The starting design is a 93-residue minibinder that lays two helices against its target, an HTH lysR-type domain-containing protein from Gammaproteobacteria. Every structure here, and every verdict on binding, comes from prediction rather than measurement.

Target sequence: MNKLRHMSLFAHIVESGSITAAAQSLDLSKSVVSQHLKSLEQDLGVTLLKRTTRRQSLTFAGKAFYEQCKVLNQTAQHAWHEAQ

Starting design: SLSPLETELALLEGYASAFKRMIKAADNLKASLDAQIAKVKKKGGSKKDKKKLKELKKNAREAVKFKKLGQEQLKEVQAAVVKQKKLVAKENS

Predicted structure:
Amino acid sequence: MNKLRHMSLFAHIVESGSITAAAQSLDLSKSVVSQHLKSLEQDLGVTLLKRTTRRQSLTFAGKAFYEQCKVLNQTAQHAWHEAQ
Amino acid sequence: SLSPLETELALLEGYASAFKRMIKAADNLKASLDAQIAKVKKKGGSKKDKKKLKELKKNAREAVKFKKLGQEQLKEVQAAVVKQKKLVAKENS
């Protein structure tokens, strides 16, 4: 289930606009967030964020994967609502 | 309201549904990319067409990797659902 957490983190990075903003929102260090993203990319064998641009942007794989990761975050929110 | 055990079960069942949708989305993406690959192959062998074909094939392989991840995660989540259902059943007995 560690991959589930990394996928949810990736969605949060995209929605926050940067690794720095996501780290700030989650009260984590930038290096920890970056490390989790690298671990996810290694497990997939794909690059999700471009390193060759002047700013971070999604690759083709990153766009496709984000849409799926977004559903995971929505699932957690929905389950909490149903428990109330 | 749901108990903590029932809340965890609902979350796990939701994740199972999400991973099933991920697998289907990856299949649809792969099929779309395969159709695009076939179309570019019909156009011939220009330098631009060869570069496009290489990119499309890379993206198709990535779609297969997304499907594989979804299948692995679905298997893990479904096993967790089975275990969680037993815990809920004991709580309700």
């Amino acid at each position: 289930m560690n991959k589930l957490r990394h996928m949810s983190l990736f969605a949060h990075i995209v929605e926050s606009g940067s690794i720095t903003a996501a780290a700030q929102s989650l009260d984590l260090s930038k290096s920890v967030v970056s490390q989790h993203l690298k671990s996810l990319e290694q497990d997939l064998g794909v690059t999700l964020l471009k390193r060759t641009t002047r700013r971070q942007s999604l690759t083709f794989a990153g766009k496709a994967f984000y849409e799926q990761c977004k559903v995971l975050n929505q699932t957690a929110q929905h389950a909490w609502h149903e428990a109330q | 309201s749901l108990s903590p055990l029932e809340t965890e079960l609902a979350l796990l069942e939701g994740y199972a549904s999400a991973f099933k949708r991920m697998i289907k989305a990856a299949d649809n993406l792969k099929a779309s990319l395969d159709a695009q690959i076939a179309k570019v192959k019909k156009k011939g062998g220009s330098k631009k067409d060869k570069k496009k074909l290489k990119e499309l094939k890379k993206n198709a392989r990535e779609a297969v990797k997304f499907k594989k991840l979804g299948q692995e995660q679905l298997k893990e989540v479904q096993a967790a659902v089975v275990k969680q259902k037993k815990l809920v059943a004991k709580e309700n007995s």

On the binder's first helix, Leu11, Tyr15, Phe19 and Met22 cover a mostly nonpolar stretch of the target that includes Leu4, Met7, Leu72 and Ala76. On its second helix, Phe66 and Leu69 meet the target's Leu44 and Phe65. The binder's Leu29, Leu33 and Asn59 gather around target Phe60. Each variant makes replacements in the template, meaning the best binder design so far.

Ala63Met outperforms the starting design in silico. The alanine, on the second helix, has no lasting contact with the target, whereas methionine reaches target Phe60 and Ala64. A longer, flexible nonpolar side chain probably fills space that a methyl group leaves empty. Contacts also shift elsewhere, with binder Ala18 gaining target Leu72 and binder Met22 and Leu69 losing target Met7. This variant becomes the template.

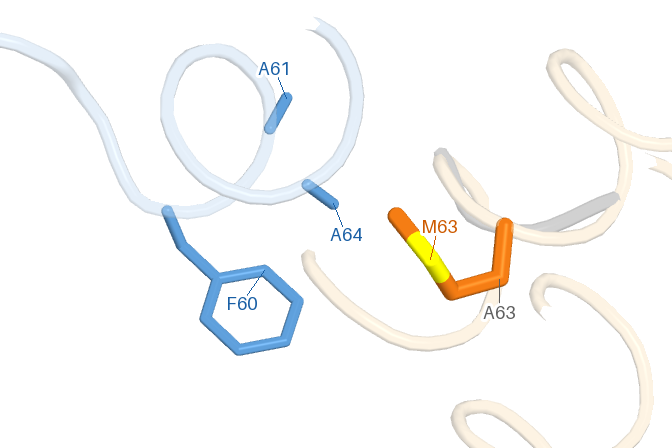
Ala63Met beside target Phe60, Ala61 and Ala64, with the old side chain in gray, the new one in orange and target residues in blue. Only one of the repeated predictions is pictured each time, with dashes for its possible hydrogen bonds; the discussion ignores those that don't recur across predictions.

Phe66Lys underperforms the template by a wide margin in silico. The phenylalanine sits against target Leu44, Ala61, Ala64 and Phe65, and with lysine there the binder cannot be placed reliably. The likely problem is the cost of burying a charge in a nonpolar patch.

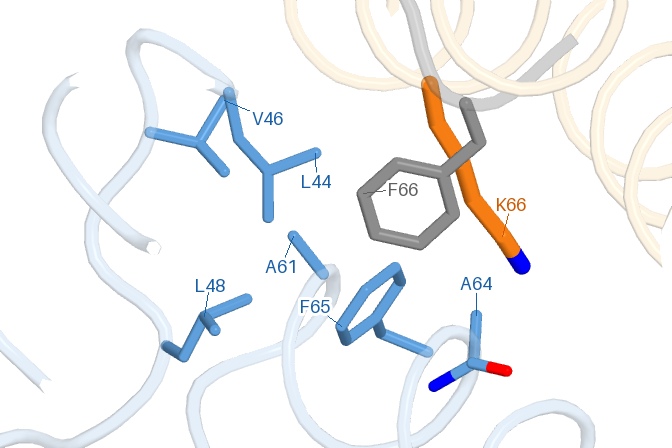
Phe66Lys among target Leu44, Ala61, Ala64 and Phe65.

Gln36Lys comes out about level with the template and is not kept. Neither side chain at this first-helix position makes steady contact with the target, which may be why the added charge matters so little.

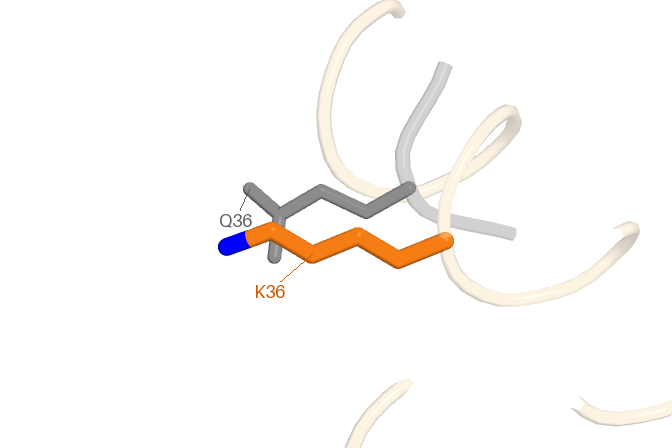
Gln36Lys, with no target residue near enough to be drawn.

Leu69Ile underperforms in silico. Leucine touches target Lys3, Leu44 and Phe65, while isoleucine keeps the first two and loses Phe65. The side chains are the same size, but isoleucine branches closer to the backbone, a shape that seems less able to reach the target's ring.

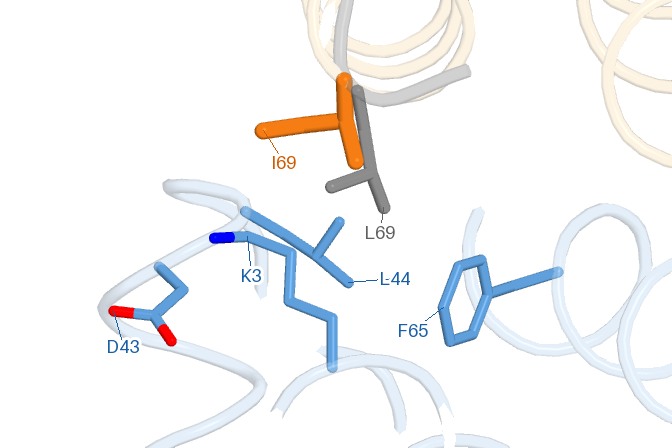
Leu69Ile near target Lys3, Asp43, Leu44 and Phe65.

With Leu69Tyr, predicted performance is essentially unchanged, so leucine stays. Tyrosine holds on to target Leu44 and Phe65 and trades Lys3 for Asp43. The site apparently has room for a ring, although this one brings no net benefit.

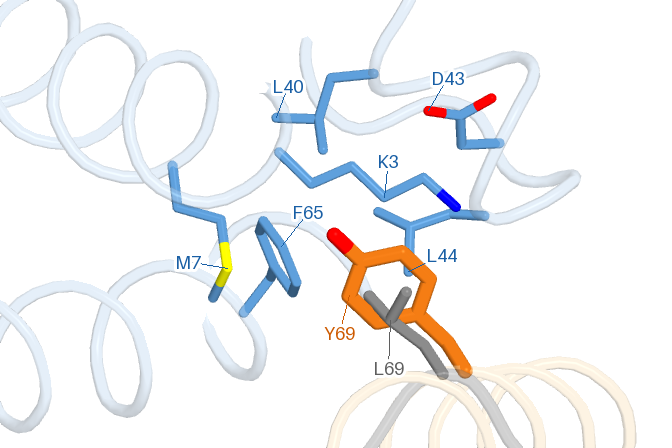
Leu69Tyr near target Lys3, Asp43, Leu44 and Phe65.

Asn59Ile underperforms badly in silico. The asparagine, on the second helix, rests against target Phe60, and the variant yields no trustworthy bound arrangement. Isoleucine might look like a natural partner for an aromatic ring, and the contacts do not explain why it fares so poorly.

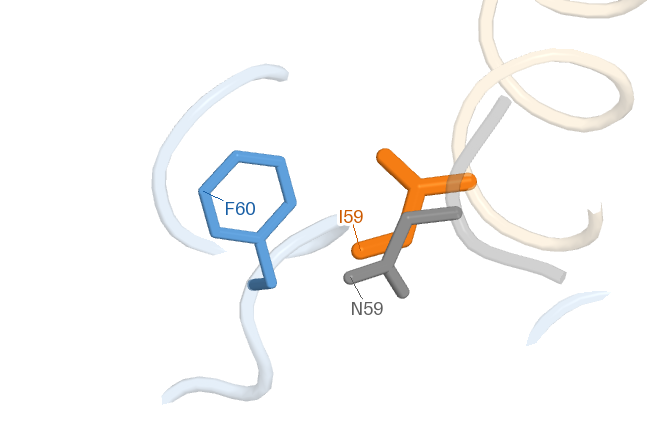
Asn59Ile next to target Phe60.

Phe66Tyr heavily underperforms the template in silico. Tyrosine forms a hydrogen bond to the backbone of target Ala64 and still touches Phe65, but it gives up Leu44 and Ala61. Accommodating the hydroxyl may pull the ring out of its nonpolar seat. A new hydrogen bond does not necessarily repay the packing it displaces.

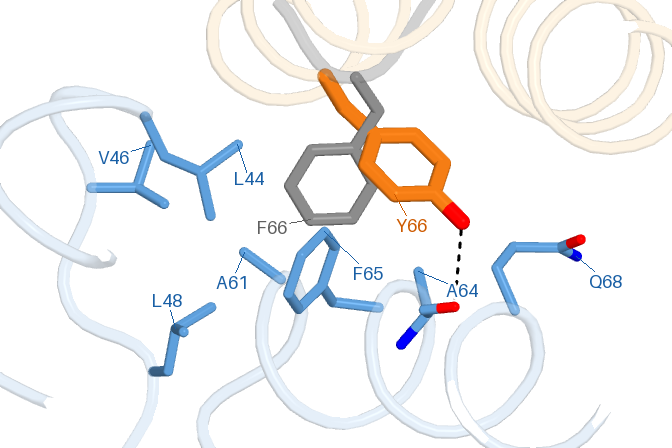
Phe66Tyr among target Leu44, Ala61, Ala64, Phe65 and Gln68.

Leu69Met roughly matches the template and is set aside. Methionine retains target Lys3, Leu44 and Phe65 and adds Met7, while binder Met22 slips off target Phe65. Both tolerated replacements at position 69 so far keep their own contact with that ring, which suggests it is the one that matters.

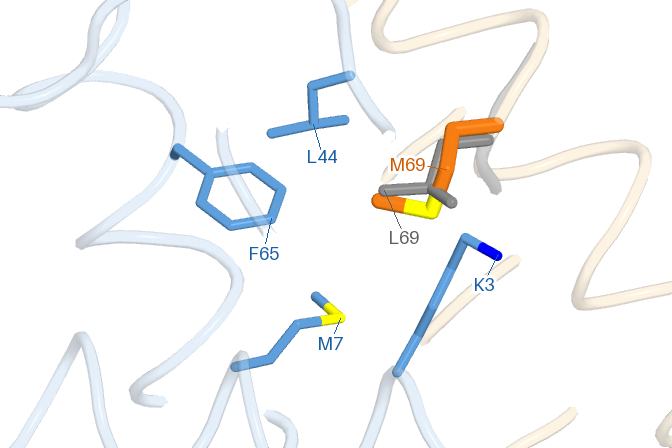
Leu69Met beside target Lys3, Met7, Leu44 and Phe65.

Asn59Asp + Lys65Ile + Gln73Arg underperforms sharply in silico. In the template, binder Asn59 touches target Phe60, binder Lys65 hydrogen-bonds to the backbone of target Gly45, and binder Gln73 lies against target Lys3. The variant has no dependable docked structure. A charge beside the ring, a lost hydrogen bond or repulsion between arginine and lysine could each contribute, and their effects cannot be separated.

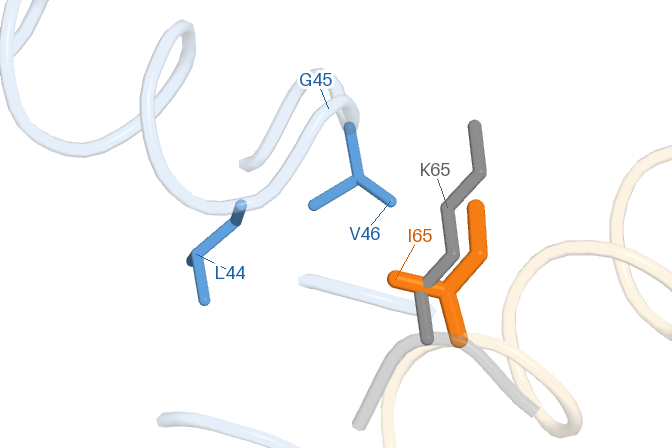
The Lys65Ile replacement near target Leu44, Gly45 and Val46.

Phe66Ile outperforms the template in silico and takes its place. Isoleucine keeps target Leu44, Ala61 and Phe65, dropping only Ala64. Nearby, binder Met63 gains target Ala61, and binder Lys65 settles against the target's loop at Gly45 and Val46. A smaller side chain that is still wholly nonpolar may let the helix sit more snugly, without the polar group that lysine or tyrosine brings.

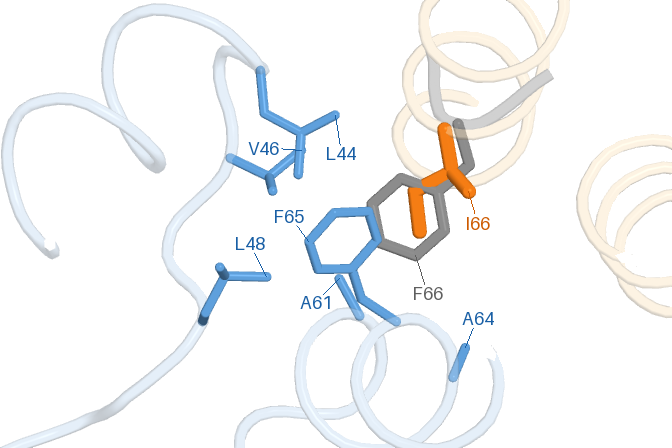
Phe66Ile among target Leu44, Val46, Ala61, Ala64 and Phe65.

Leu33Glu makes little difference in silico and is not adopted. Glutamate leans on target Phe60 as leucine does. Presumably this first-helix position is exposed enough for the carbon chain to touch the ring while the charge stays in water.

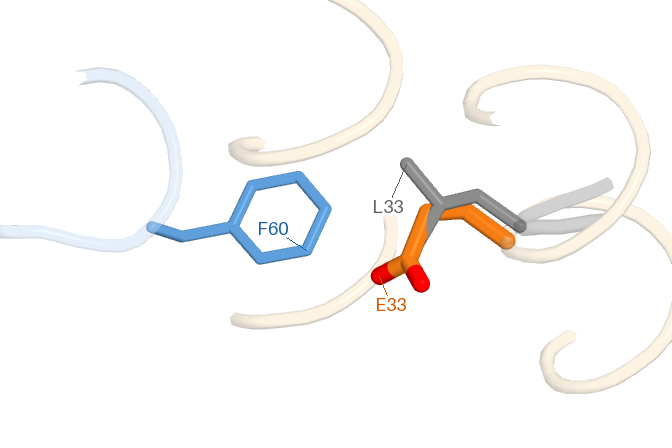
Leu33Glu next to target Phe60.

Leu29Ser performs on a par with the template, which stands. By this stage the leucine only grazes target Phe60 and Ala64, and serine still brushes Phe60, so there seems to be little packing to lose.

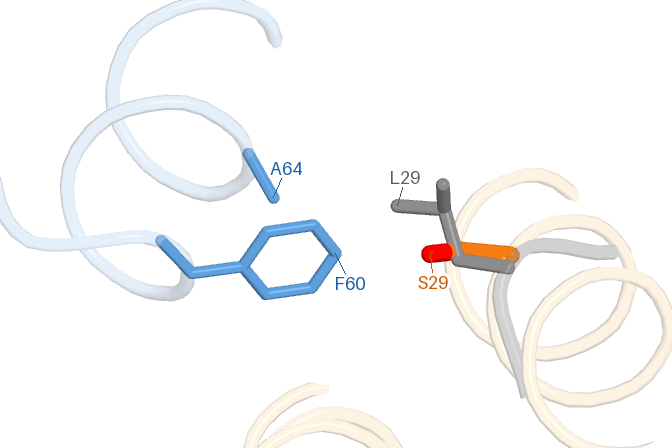
Leu29Ser near target Phe60 and Ala64.

In silico, Leu11Met + Ile66Phe + Gln73Glu underperforms by a large margin. Methionine at 11 keeps target Ala79 but loses Ala76, and the restored phenylalanine at 66 touches target Ala64 instead of Ala61. Glutamate at 73 forms a salt bridge with target Lys3, which does not rescue the combination. Undoing the earlier gain at 66 probably accounts for part of the drop, but the share of each replacement is unknown.

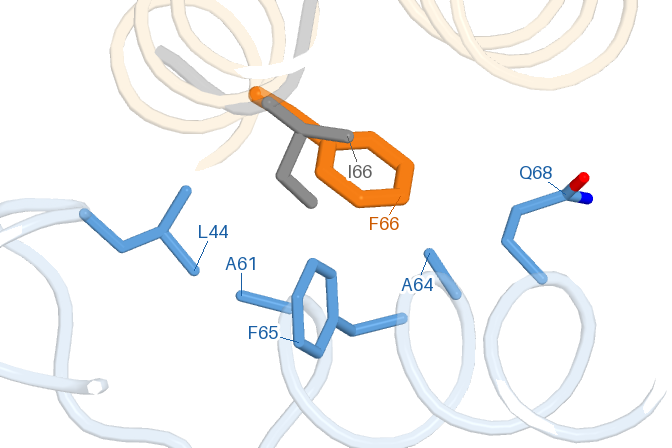
The Ile66Phe replacement among target Leu44, Ala61, Ala64 and Phe65.

Leu12Phe leaves the prediction about where it was and is not carried forward. On the first helix, the larger ring turns a glancing contact with target Met1 into a fuller one. Chain ends are often mobile, so covering this one may be worth little.

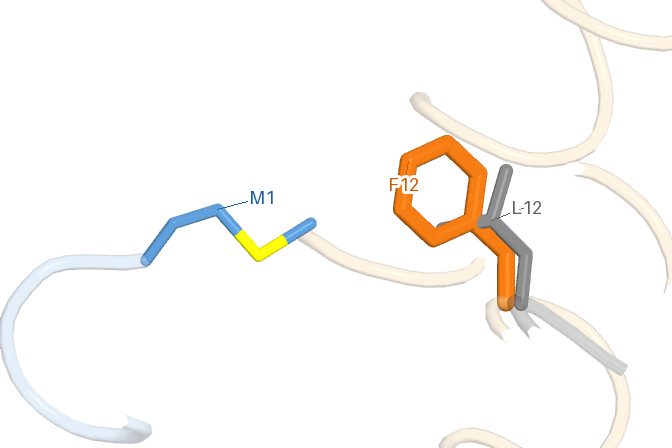
Leu12Phe beside target Met1.

Met22Val underperforms the template in silico. Methionine stretches from the first helix to target Phe65 and Gln68, but the shorter valine reaches only Gln68. Contacts also rearrange along the helix, where binder Arg21 gains a hydrogen bond to target Thr75 and binder Tyr15 loses its packing there. As with Leu69Ile, a plausible cause is a side chain that branches early and falls short of target Phe65.

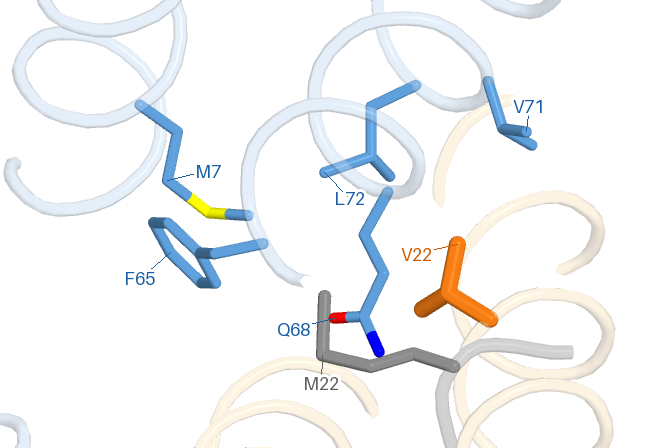
Met22Val near target Met7, Phe65, Gln68 and Leu72.

Ala10Ile + Leu11Ile + Leu33Ile roughly ties with the template, and none of the three is kept. Isoleucine at 10 reaches target Ala79, where alanine had no stable contact. At 11, leucine's packing on target Ala76 and Ala79 fades to a light touch on Ala79 and Trp80, while position 33 stays on target Phe60. Gains and losses might cancel, or each might simply be small.

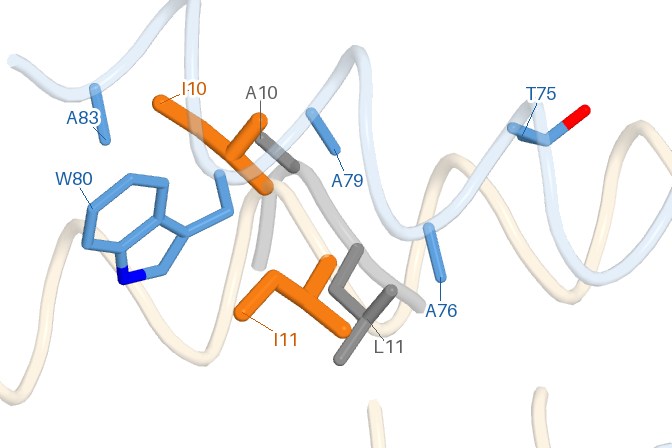
Leu11Ile and Ala10Ile along target Thr75, Ala76, Ala79, Trp80 and Ala83.

Leu11Ile alone is also neutral in silico, leaving the template as it is. Isoleucine again just skims target Ala79 and Trp80, binder Tyr15 again loses target Thr75, and binder Leu2 again picks up target Ala83. This suggests that the other two replacements in the previous variant were not masking a penalty at 11.

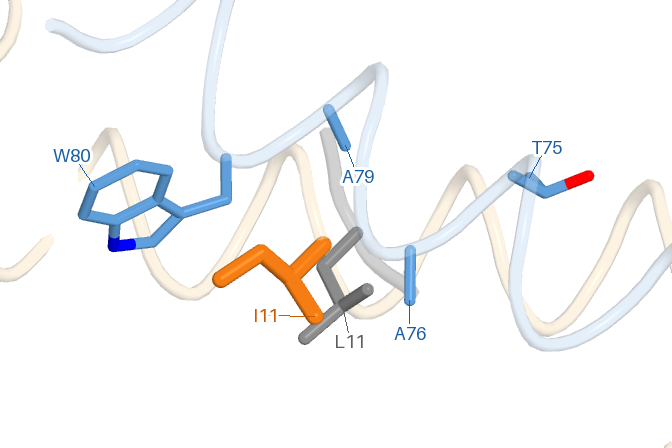
Leu11Ile along target Thr75, Ala76, Ala79 and Trp80.

Ala10Leu + Arg21Gln + Leu69Phe outperforms the template in silico, and all three are kept. Leucine at 10 adds packing on target Ala79 and Glu82. Glutamine at 21 rests on target Val71, which arginine hardly reached. Phenylalanine at 69 preserves leucine's contacts in this template, target Lys3, Met7, Leu44 and Phe65, and adds Asp43. Elsewhere, binder Leu2 packs against target Ala83 and forms a backbone hydrogen bond with it, while binder Ile66 loses target Leu44. Broader coverage of the target may explain the gain, but no single replacement can take the credit.

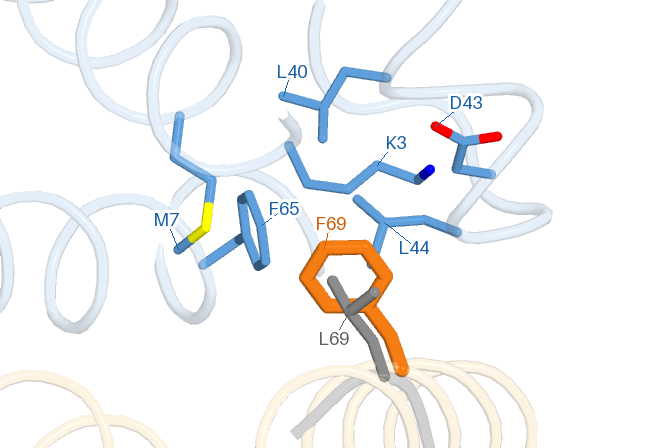
The Leu69Phe replacement among target Lys3, Met7, Asp43, Leu44 and Phe65.

That variant is the best design overall. It carries Ala10Leu + Arg21Gln + Ala63Met + Phe66Ile + Leu69Phe, far outperforms the starting design in silico, and has a confidently predicted interface.

Final design: SLSPLETELLLLEGYASAFKQMIKAADNLKASLDAQIAKVKKKGGSKKDKKKLKELKKNAREMVKIKKFGQEQLKEVQAAVVKQKKLVAKENS

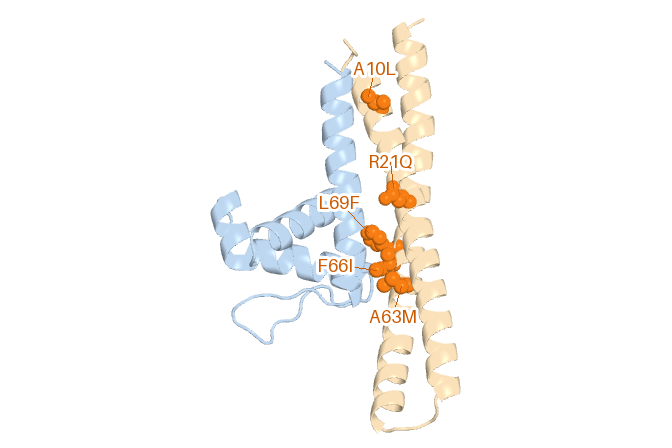
The final complex, with the target in pale blue, the binder in pale orange and side chains that differ from the start as orange spheres.

For this target, the predictions favor well-fitted nonpolar packing around its Phe60, Ala61, Phe65 and Leu44. On the binder, that means a long nonpolar side chain such as methionine at 63, a compact one such as isoleucine at 66, and enough reach at 22 and 69 to meet target Phe65. Methionine serves at 22, while 69 accepts leucine, methionine or an aromatic ring. Binder Tyr15 and Phe19 cover target Leu4 and Leu72 in both the starting and final designs, though no variant tests them, and binder Leu10 and Gln21 extend the interface as part of a favorable combination.

The predictions also favor keeping asparagine at binder position 59, and they tolerate the replacements tried singly at 11, 12, 29, 33 and 36. They argue against a charge or hydroxyl at 66, against early-branching side chains at 22, 59 and 69, and against giving up nonpolar packing in exchange for a new polar contact.